Student: The target is toxin RelE from Actinomycetota: MSDDHPYHVAITATAARDLQRLPEKIAAACVEFVFGPLLNNPHRLGKPLRNDLEGLHSARRGDYRVVYAIDDGHHRVEIIHIARRSASYRMNPCRPR

The starting design is an 84-residue minibinder: DREILRAIDKLEKAMAELIRLMRKPRPDKKKLYKAMDEVSDKMFALVDAYKANPASKETRQKYISARFAATITVAEATSIIKQL

The two are predicted to dock like this:
Amino acid sequence: MSDDHPYHVAITATAARDLQRLPEKIAAACVEFVFGPLLNNPHRLGKPLRNDLEGLHSARRGDYRVVYAIDDGHHRVEIIHIARRSASYRMNPCRPR
Amino acid sequence: DREILRAIDKLEKAMAELIRLMRKPRPDKKKLYKAMDEVSDKMFALVDAYKANPASKETRQKYISARFAATITVAEATSIIKQL
């Protein structure tokens, strides 16, 4: 098991609400990613965003995308936003609207 | 089932310690980060146990509740640290 310099995790209120709204399987997978591989190598597992989103990174993980900031001075990753990659929000028959 | 419940208990204890540190009149950034890291470790262990073991309906509900509470607690701690 290699954890020779894991980052700490901070989570915004927005990201916390995003996790609450995700289907359980996706939320569990997201938690596993955020509290595991992401902390070991946040610079490599996502791509830096540019222009208006400068300073943020985005990591794509199948069914979801995690937007985060890296604070190397405090050795910390801050989870800003989590979004499902599914565009078919209307097509979910288990969720009446 | 038993392994998931034990992991939930450990996570809840780590959360209680983090909450205790957050409520002090003069919270210490270093101690808050350390307690947040403990919550992170227990969260990873809980998810691992949940994936490895069958869960009753009741245990599944407890897992979802604990994960939710831990996420909110870490978010509150994050907010406090930003004000220090």

Every structure and binding outcome here comes from computation, with nothing measured.

Should Y to H at binder position 63 be avoided?

Tutor: Yes, predicted binding drops. Y63, in the binder's third helix, only grazes target E24 and A28. With histidine, the complex cannot be placed reliably, and such light contacts don't explain why. The starting design remains the working design.

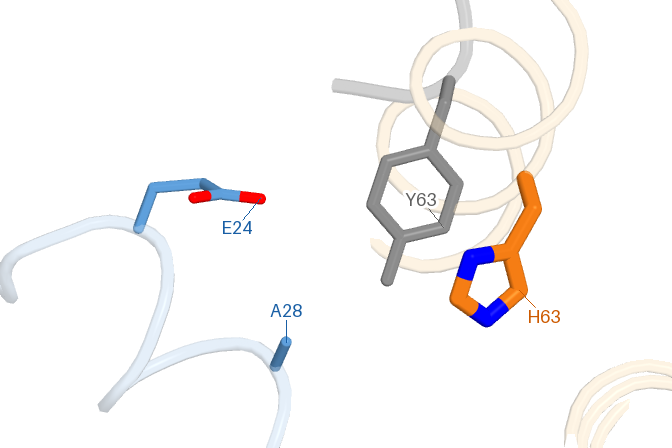
Y to H at position 63 beside E24 and A28, with the old side chain gray, the new one orange and target residues blue. Each close-up shows one of several predicted models, with close polar atoms joined by dashes; the text goes by what most predictions agree on, which may be fewer bonds.

Student: Would you keep or drop a variant with S to N at position 40, F to Q at 44 and F to V at 68?

Tutor: Drop it; predicted binding suffers badly. In the second helix, S40 rests against target F35, and F44 against E32 and G36. In the third, F68 meets target Q20. The variant has no dependable binding arrangement. Losing two aromatic rings may remove useful surface, but the edits can't be judged separately.

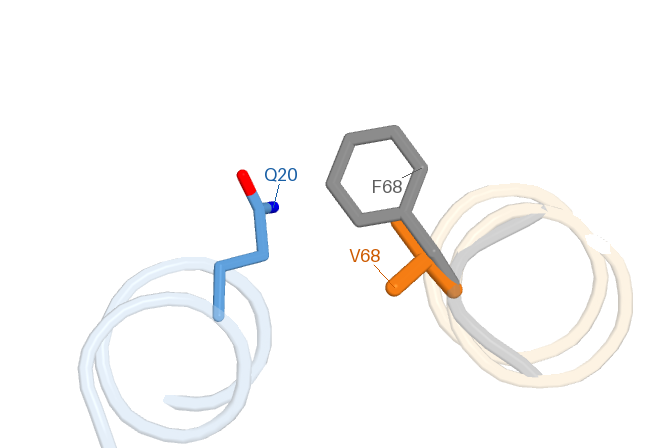
F to V at position 68 near target Q20, with the variant laid onto the earlier pose.

Student: Indicate whether S to L at position 40 raises, lowers or preserves binding.

Tutor: It lowers predicted binding sharply. Leucine might seem a natural partner for target F35, which the serine touches, yet the model no longer settles on a complex. There may be too little room, or the hydroxyl may matter.

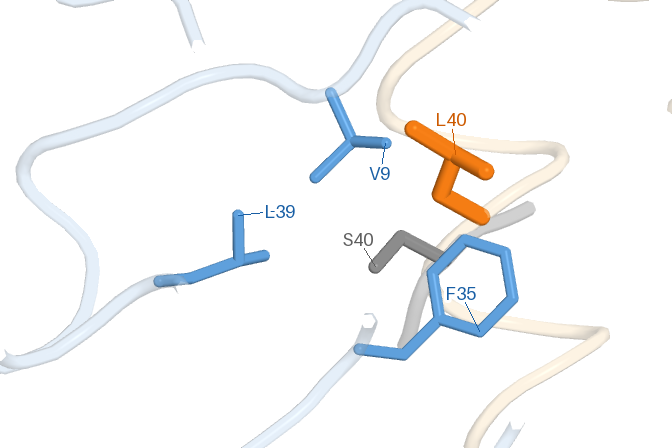
S to L at position 40, with target V9, F35 and L39.

Student: Characterise the effect of A to L at position 75.

Tutor: Very unfavourable in the prediction. A75, in the third helix, sets its methyl group against target I11. With leucine, the binder's placement becomes uncertain. I infer that the helix lies too close to the target here for a longer, branched side chain.

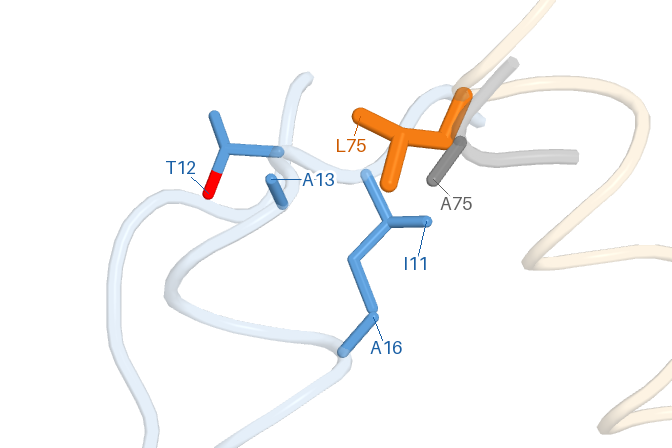
A to L at position 75, with target I11, T12, A13 and A16.

Student: Should S to Y at position 40 be avoided?

Tutor: Yes, predicted binding falls steeply. The serine's snug contact with target F35 gives way to no trustworthy arrangement at all. Tyrosine offers a hydroxyl too, but at the end of a large ring, so size is probably a constraint.

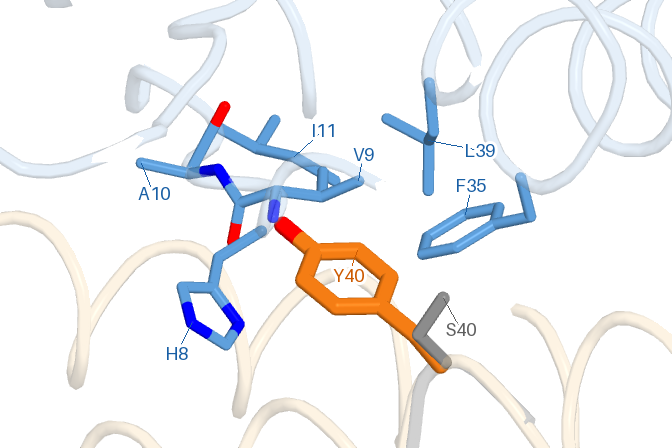
S to Y at position 40 near target H8, V9, F35 and L39, with the variant laid onto the earlier pose.

Student: Would you keep or drop the variant with F to Y at position 44?

Tutor: Keep it; predicted binding improves greatly. F44 lies against target E32 and G36, whereas Y44 meets P6, G36 and N40 and hydrogen-bonds to N40. The ring plausibly preserves packing while the hydroxyl adds a polar anchor. Elsewhere, binder D37 gains a salt bridge to target R76 as Y33 loses its hydrogen bond there. Binder R67 also reaches target A28, and V74 reaches A10. This becomes the working design.

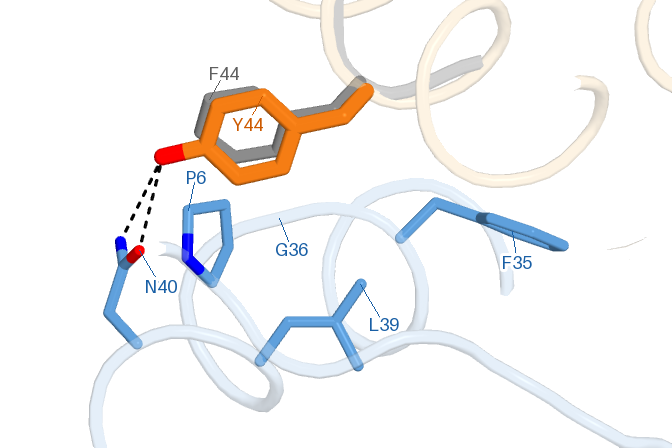
F to Y at position 44 among target P6, F35, G36, L39 and N40, with the old binder laid onto the new pose.

Student: Indicate how M to S at position 36 affects binding.

Tutor: It raises predicted binding. M36, in the second helix, leans on target A10, while serine only brushes V9. Less contact doesn't itself explain a gain, though a shorter side chain might let the helix settle more comfortably against that target strand. S36 joins Y44 in the working design.

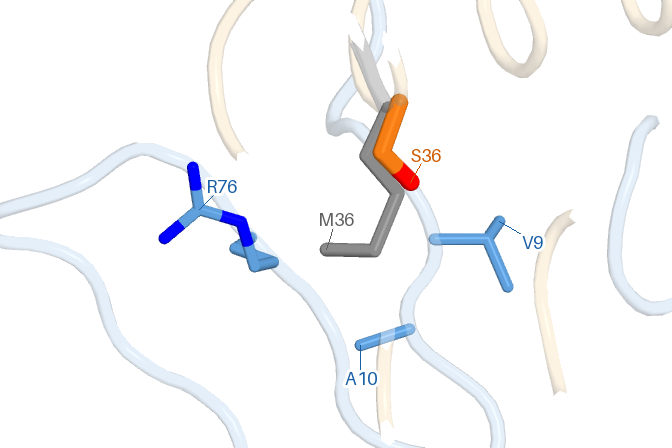
M to S at position 36, with target V9, A10 and R76.

Student: Characterise the effect of A to L at position 75 on this background.

Tutor: Again strongly unfavourable for predicted binding. Alanine still sits against target I11, and leucine again leaves the complex unresolved. The edits at 36 and 44 apparently make no extra room here.

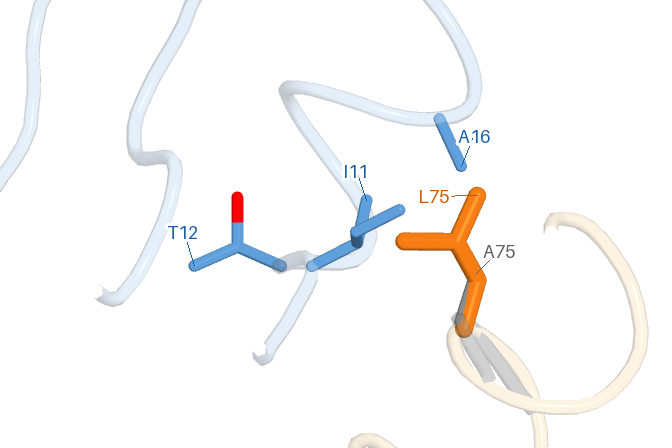
A to L at position 75 near target I11, T12 and A16, with the variant laid onto the earlier pose.

Student: Should T to I at position 71 be avoided?

Tutor: Not necessarily; it's predicted to be about neutral. T71, in the third helix, skims target I11, L19, V31 and F35. Isoleucine fits more firmly against I11, A16 and L19, as suits a nonpolar patch. Binder Y44 and V47 also gain contact with target F35, and K51 with E32. However, binder Y63 and R67 lose their hydrogen bond and salt bridge to E32, and R67 leaves A28. These changes may cancel, and the working design retains T71.

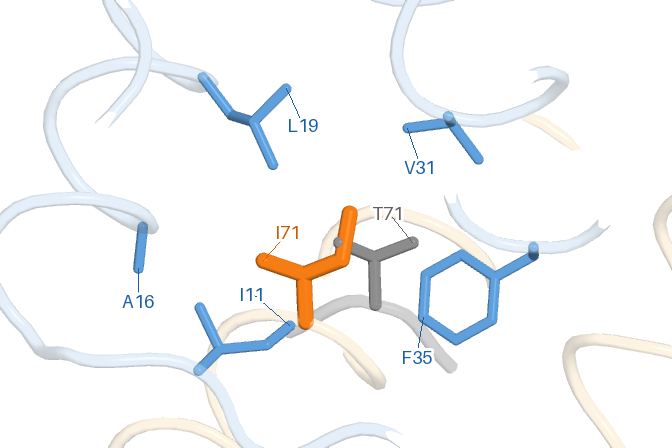
T to I at position 71, with target I11, A16, L19, V31 and F35.

Student: Would you keep or drop Y to Q at position 33, M to F at 43 and A to F at 75, made together?

Tutor: Drop them; predicted binding is far weaker. Binder Y33, M43 and A75 touch target R76, F35 and I11 respectively, and the variant yields no reliable complex. Crowding at 75 would fit the leucine results, but any of these edits could contribute.

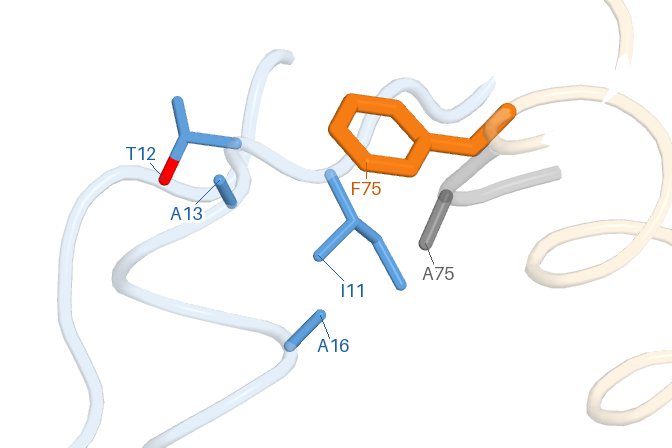
A to F at position 75, with target I11, T12, A13 and A16.

Student: Indicate what A to M at position 70, T to I at 71 and S to T at 79 together do to binding.

Tutor: They raise it in the prediction. All lie in the third helix. A70 has no lasting target contact, but methionine reaches target F35, and I71 presses against A16 and L19 where threonine made only glancing contacts. Position 79 stays uninvolved either way. Binder Y44 and V47 gain F35 and Y33 gains H74, while Y63 and R67 lose their polar links to target E32.

Since I71 alone is about neutral, flexible methionine covering the aromatic ring is an appealing explanation, though no variant isolates it. All three edits enter the working design.

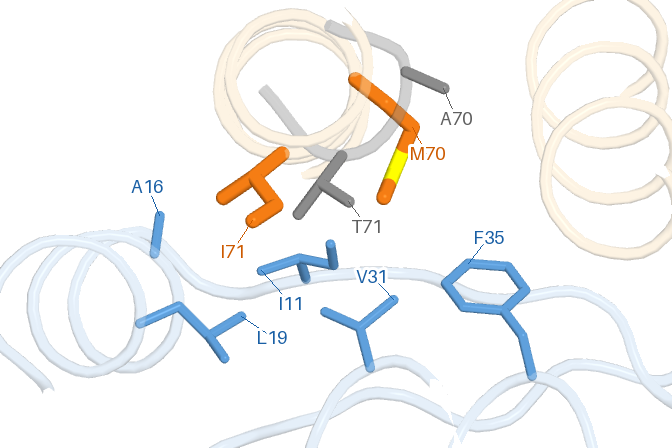
A to M at position 70 and T to I at 71, with target I11, A16, L19, V31 and F35.

Student: Characterise the effect of M to I at position 22.

Tutor: Neutral: predicted binding is essentially unaltered. This position is in the first helix, and neither hydrophobic side chain makes steady contact with the target. M22 stays.

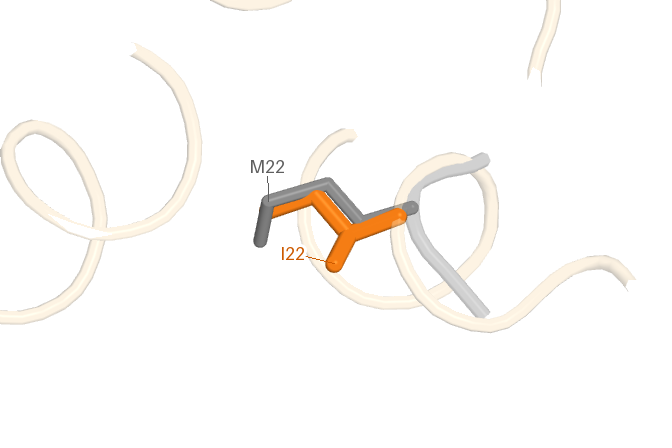
M to I at position 22, with no target residue close enough to draw.

Student: Should the combination of S to E at position 40, V to I at 47 and A to S at 75 be avoided?

Tutor: Yes, predicted binding drops heavily. By now S40 lies against target H8 and hydrogen-bonds to the backbone of V9. Glutamate retains both interactions and also presses on V9 and F35. I47 meets target E32 and F35 just as valine does, while S75 has only a faint touch on I11 and its neighbours, where alanine fits closely.

Binder D41 loses its hydrogen bond to target H8, and Y44 loses G36 and L39. A bulky charge at 40 may disturb these neighbours, but the blame can't be assigned to one edit.

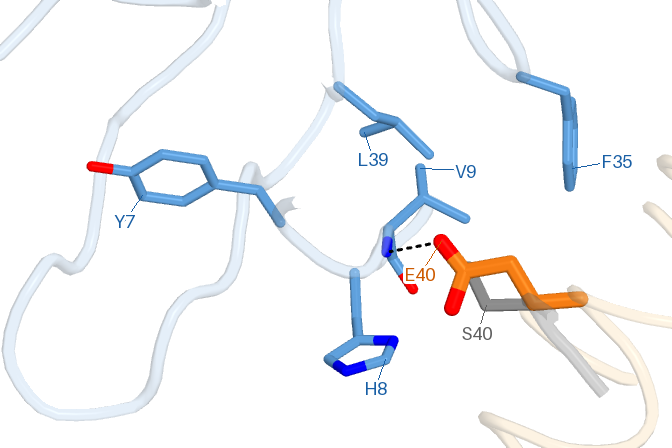
S to E at position 40, with target Y7, H8, V9, F35 and L39.

Student: Would you keep or drop S to G at position 40, D to Y at 41 and I to V at 64 as a set?

Tutor: Drop the set; predicted binding suffers. Glycine gives up serine's hydrogen bond to the target's V9 backbone and hardly reaches V9 or F35. Y41 rests on target H8 without aspartate's hydrogen bond, while V64 keeps isoleucine's contact with E24. Binder Y44, V47 and V74 also lose target L39, F35 and V9 respectively. The missing hydrogen bonds are a plausible cause, though the edits aren't separated.

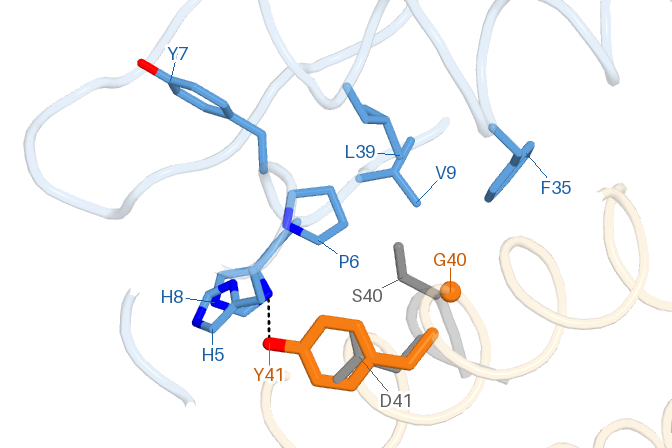
S to G at position 40 and D to Y at 41, with target residues including H8, V9 and F35.

Student: Indicate how binding responds to Y to K at position 50, K to H at 51 and T to N at 78 together.

Tutor: They lower predicted binding. K50 forms a salt bridge with target E32, which tyrosine scarcely touches, and H51 adds a hydrogen bond to lysine's contact with that residue. Binder Y63 bonds to E32 too. N78 keeps threonine's contact with target I11 and its backbone hydrogen bond, and bonds to E78, but loses A10.

Meanwhile, binder Y33 loses target H74, and Y44 loses packing against L39 and N40. Exposed polar groups are already well satisfied by water, so the new bonds may not repay the lost packing.

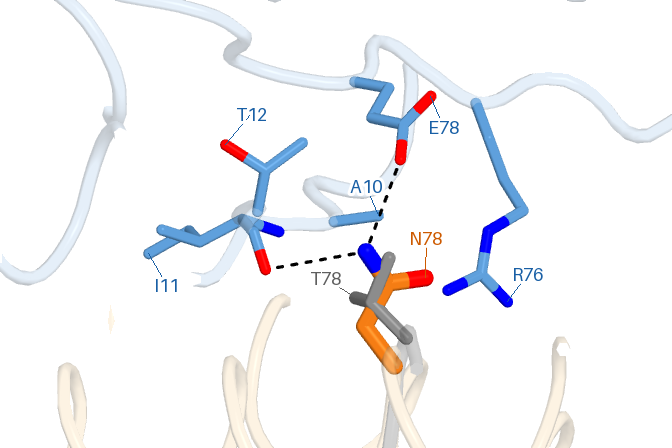
T to N at position 78, with target A10, I11, T12, R76 and E78.

Student: Characterise the effect of M to I at position 43.

Tutor: Unfavourable: modelled binding weakens. Both side chains meet target F35 from the second helix, but with isoleucine, binder Y44 loses target L39 and V74 loses V9. Branching close to the backbone may fit less well than methionine's flexible chain, nudging nearby contacts apart.

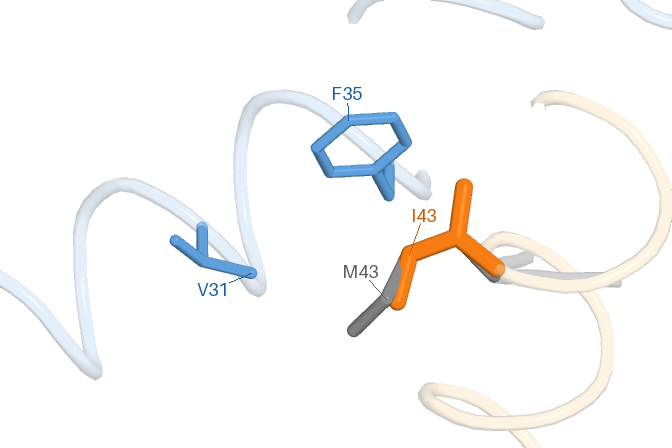
M to I at position 43, with target V31 and F35.

Student: Should K to R at position 13 be avoided?

Tutor: Not necessarily; predicted binding hardly moves. The edit preserves a positive charge in the first helix, where neither residue engages the target consistently. The working design keeps K13.

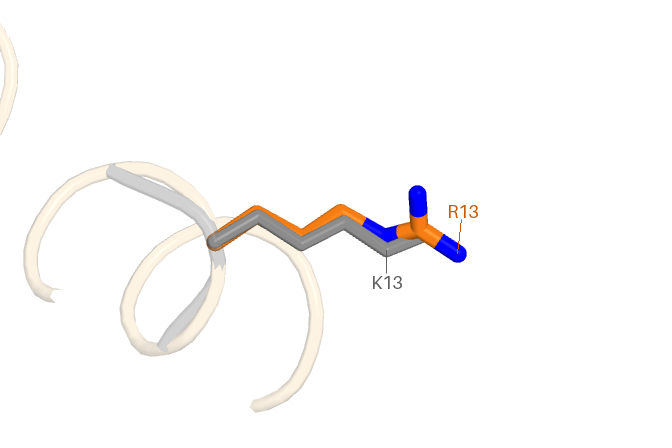
K to R at position 13, with no target residue within drawing range.

Student: Would you keep or drop the variant with A to P at position 75?

Tutor: Drop it; predicted binding deteriorates severely. Alanine nestles against target I11, whereas proline leaves no convincing complex. Proline lacks the backbone NH that a helix uses for hydrogen bonding, so it may distort a spot that seems to need a close fit.

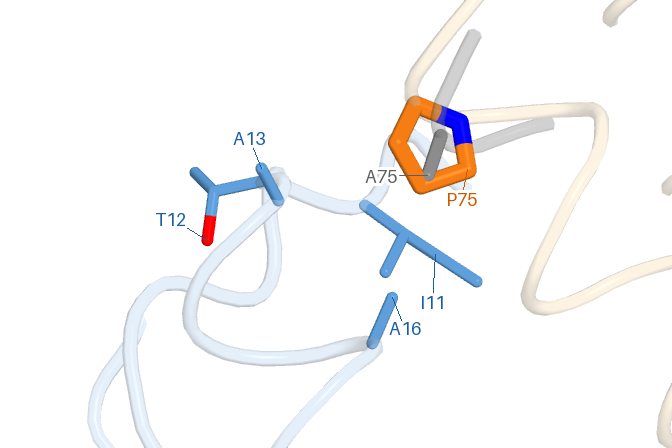
A to P at position 75 near target I11, T12, A13 and A16, with the variant laid onto the earlier pose.

Student: Indicate whether K to G at position 57 raises, lowers or preserves binding.

Tutor: It roughly preserves predicted binding. Neither lysine nor glycine has a persistent target contact from this part of the third helix, which probably explains the indifference. K57 stays.

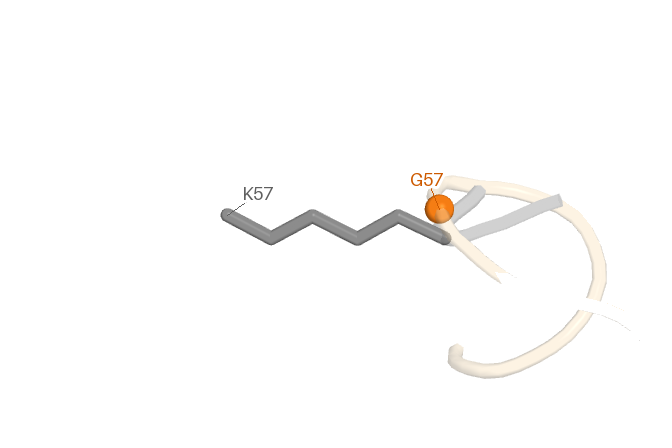
K to G at position 57, with no target residue near enough to show.

Student: Which design comes out best overall?

Tutor: The working design with S36, Y44, M70, I71 and T79. Its interface is confidently modelled, and it is predicted to bind far better than the start: DREILRAIDKLEKAMAELIRLMRKPRPDKKKLYKASDEVSDKMYALVDAYKANPASKETRQKYISARFAMIITVAEATTIIKQL

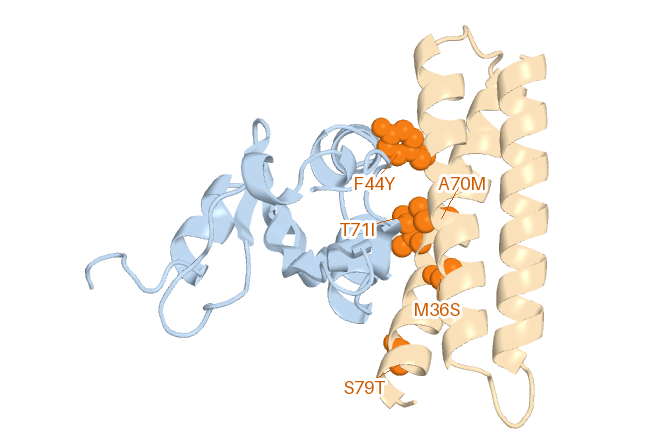
The final complex, with the target pale blue, the binder pale orange and side chains that differ from the start as orange spheres.

Student: What does this target want from a binder?

Tutor: The predictions favor nonpolar cover from the second and third helices. Binder M43, V47 and M70 gather around target F35, I71 meets A16 and L19, and V74 lies along V9 to I11. At 44 they favor tyrosine, whose ring adds to that cover while its hydroxyl bonds to target N40.

Short polar side chains secure the target's strand: binder S40 and T78 bond to the backbone of V9 and I11, and D41 to H8. Salt bridges join binder D37, R67 and K82 to target R76, E24 and E78 respectively, although no edit tests them directly.

The predictions also favor staying small, with serine at 36 and 40 and alanine at 75. They argue against bulk at 40 or 75, proline at 75, isoleucine at 43, histidine at 63 in the starting design, and probably against trading packing for extra polar bonds around target E32. The edits at 13, 22 and 57, away from the interface, make little predicted difference.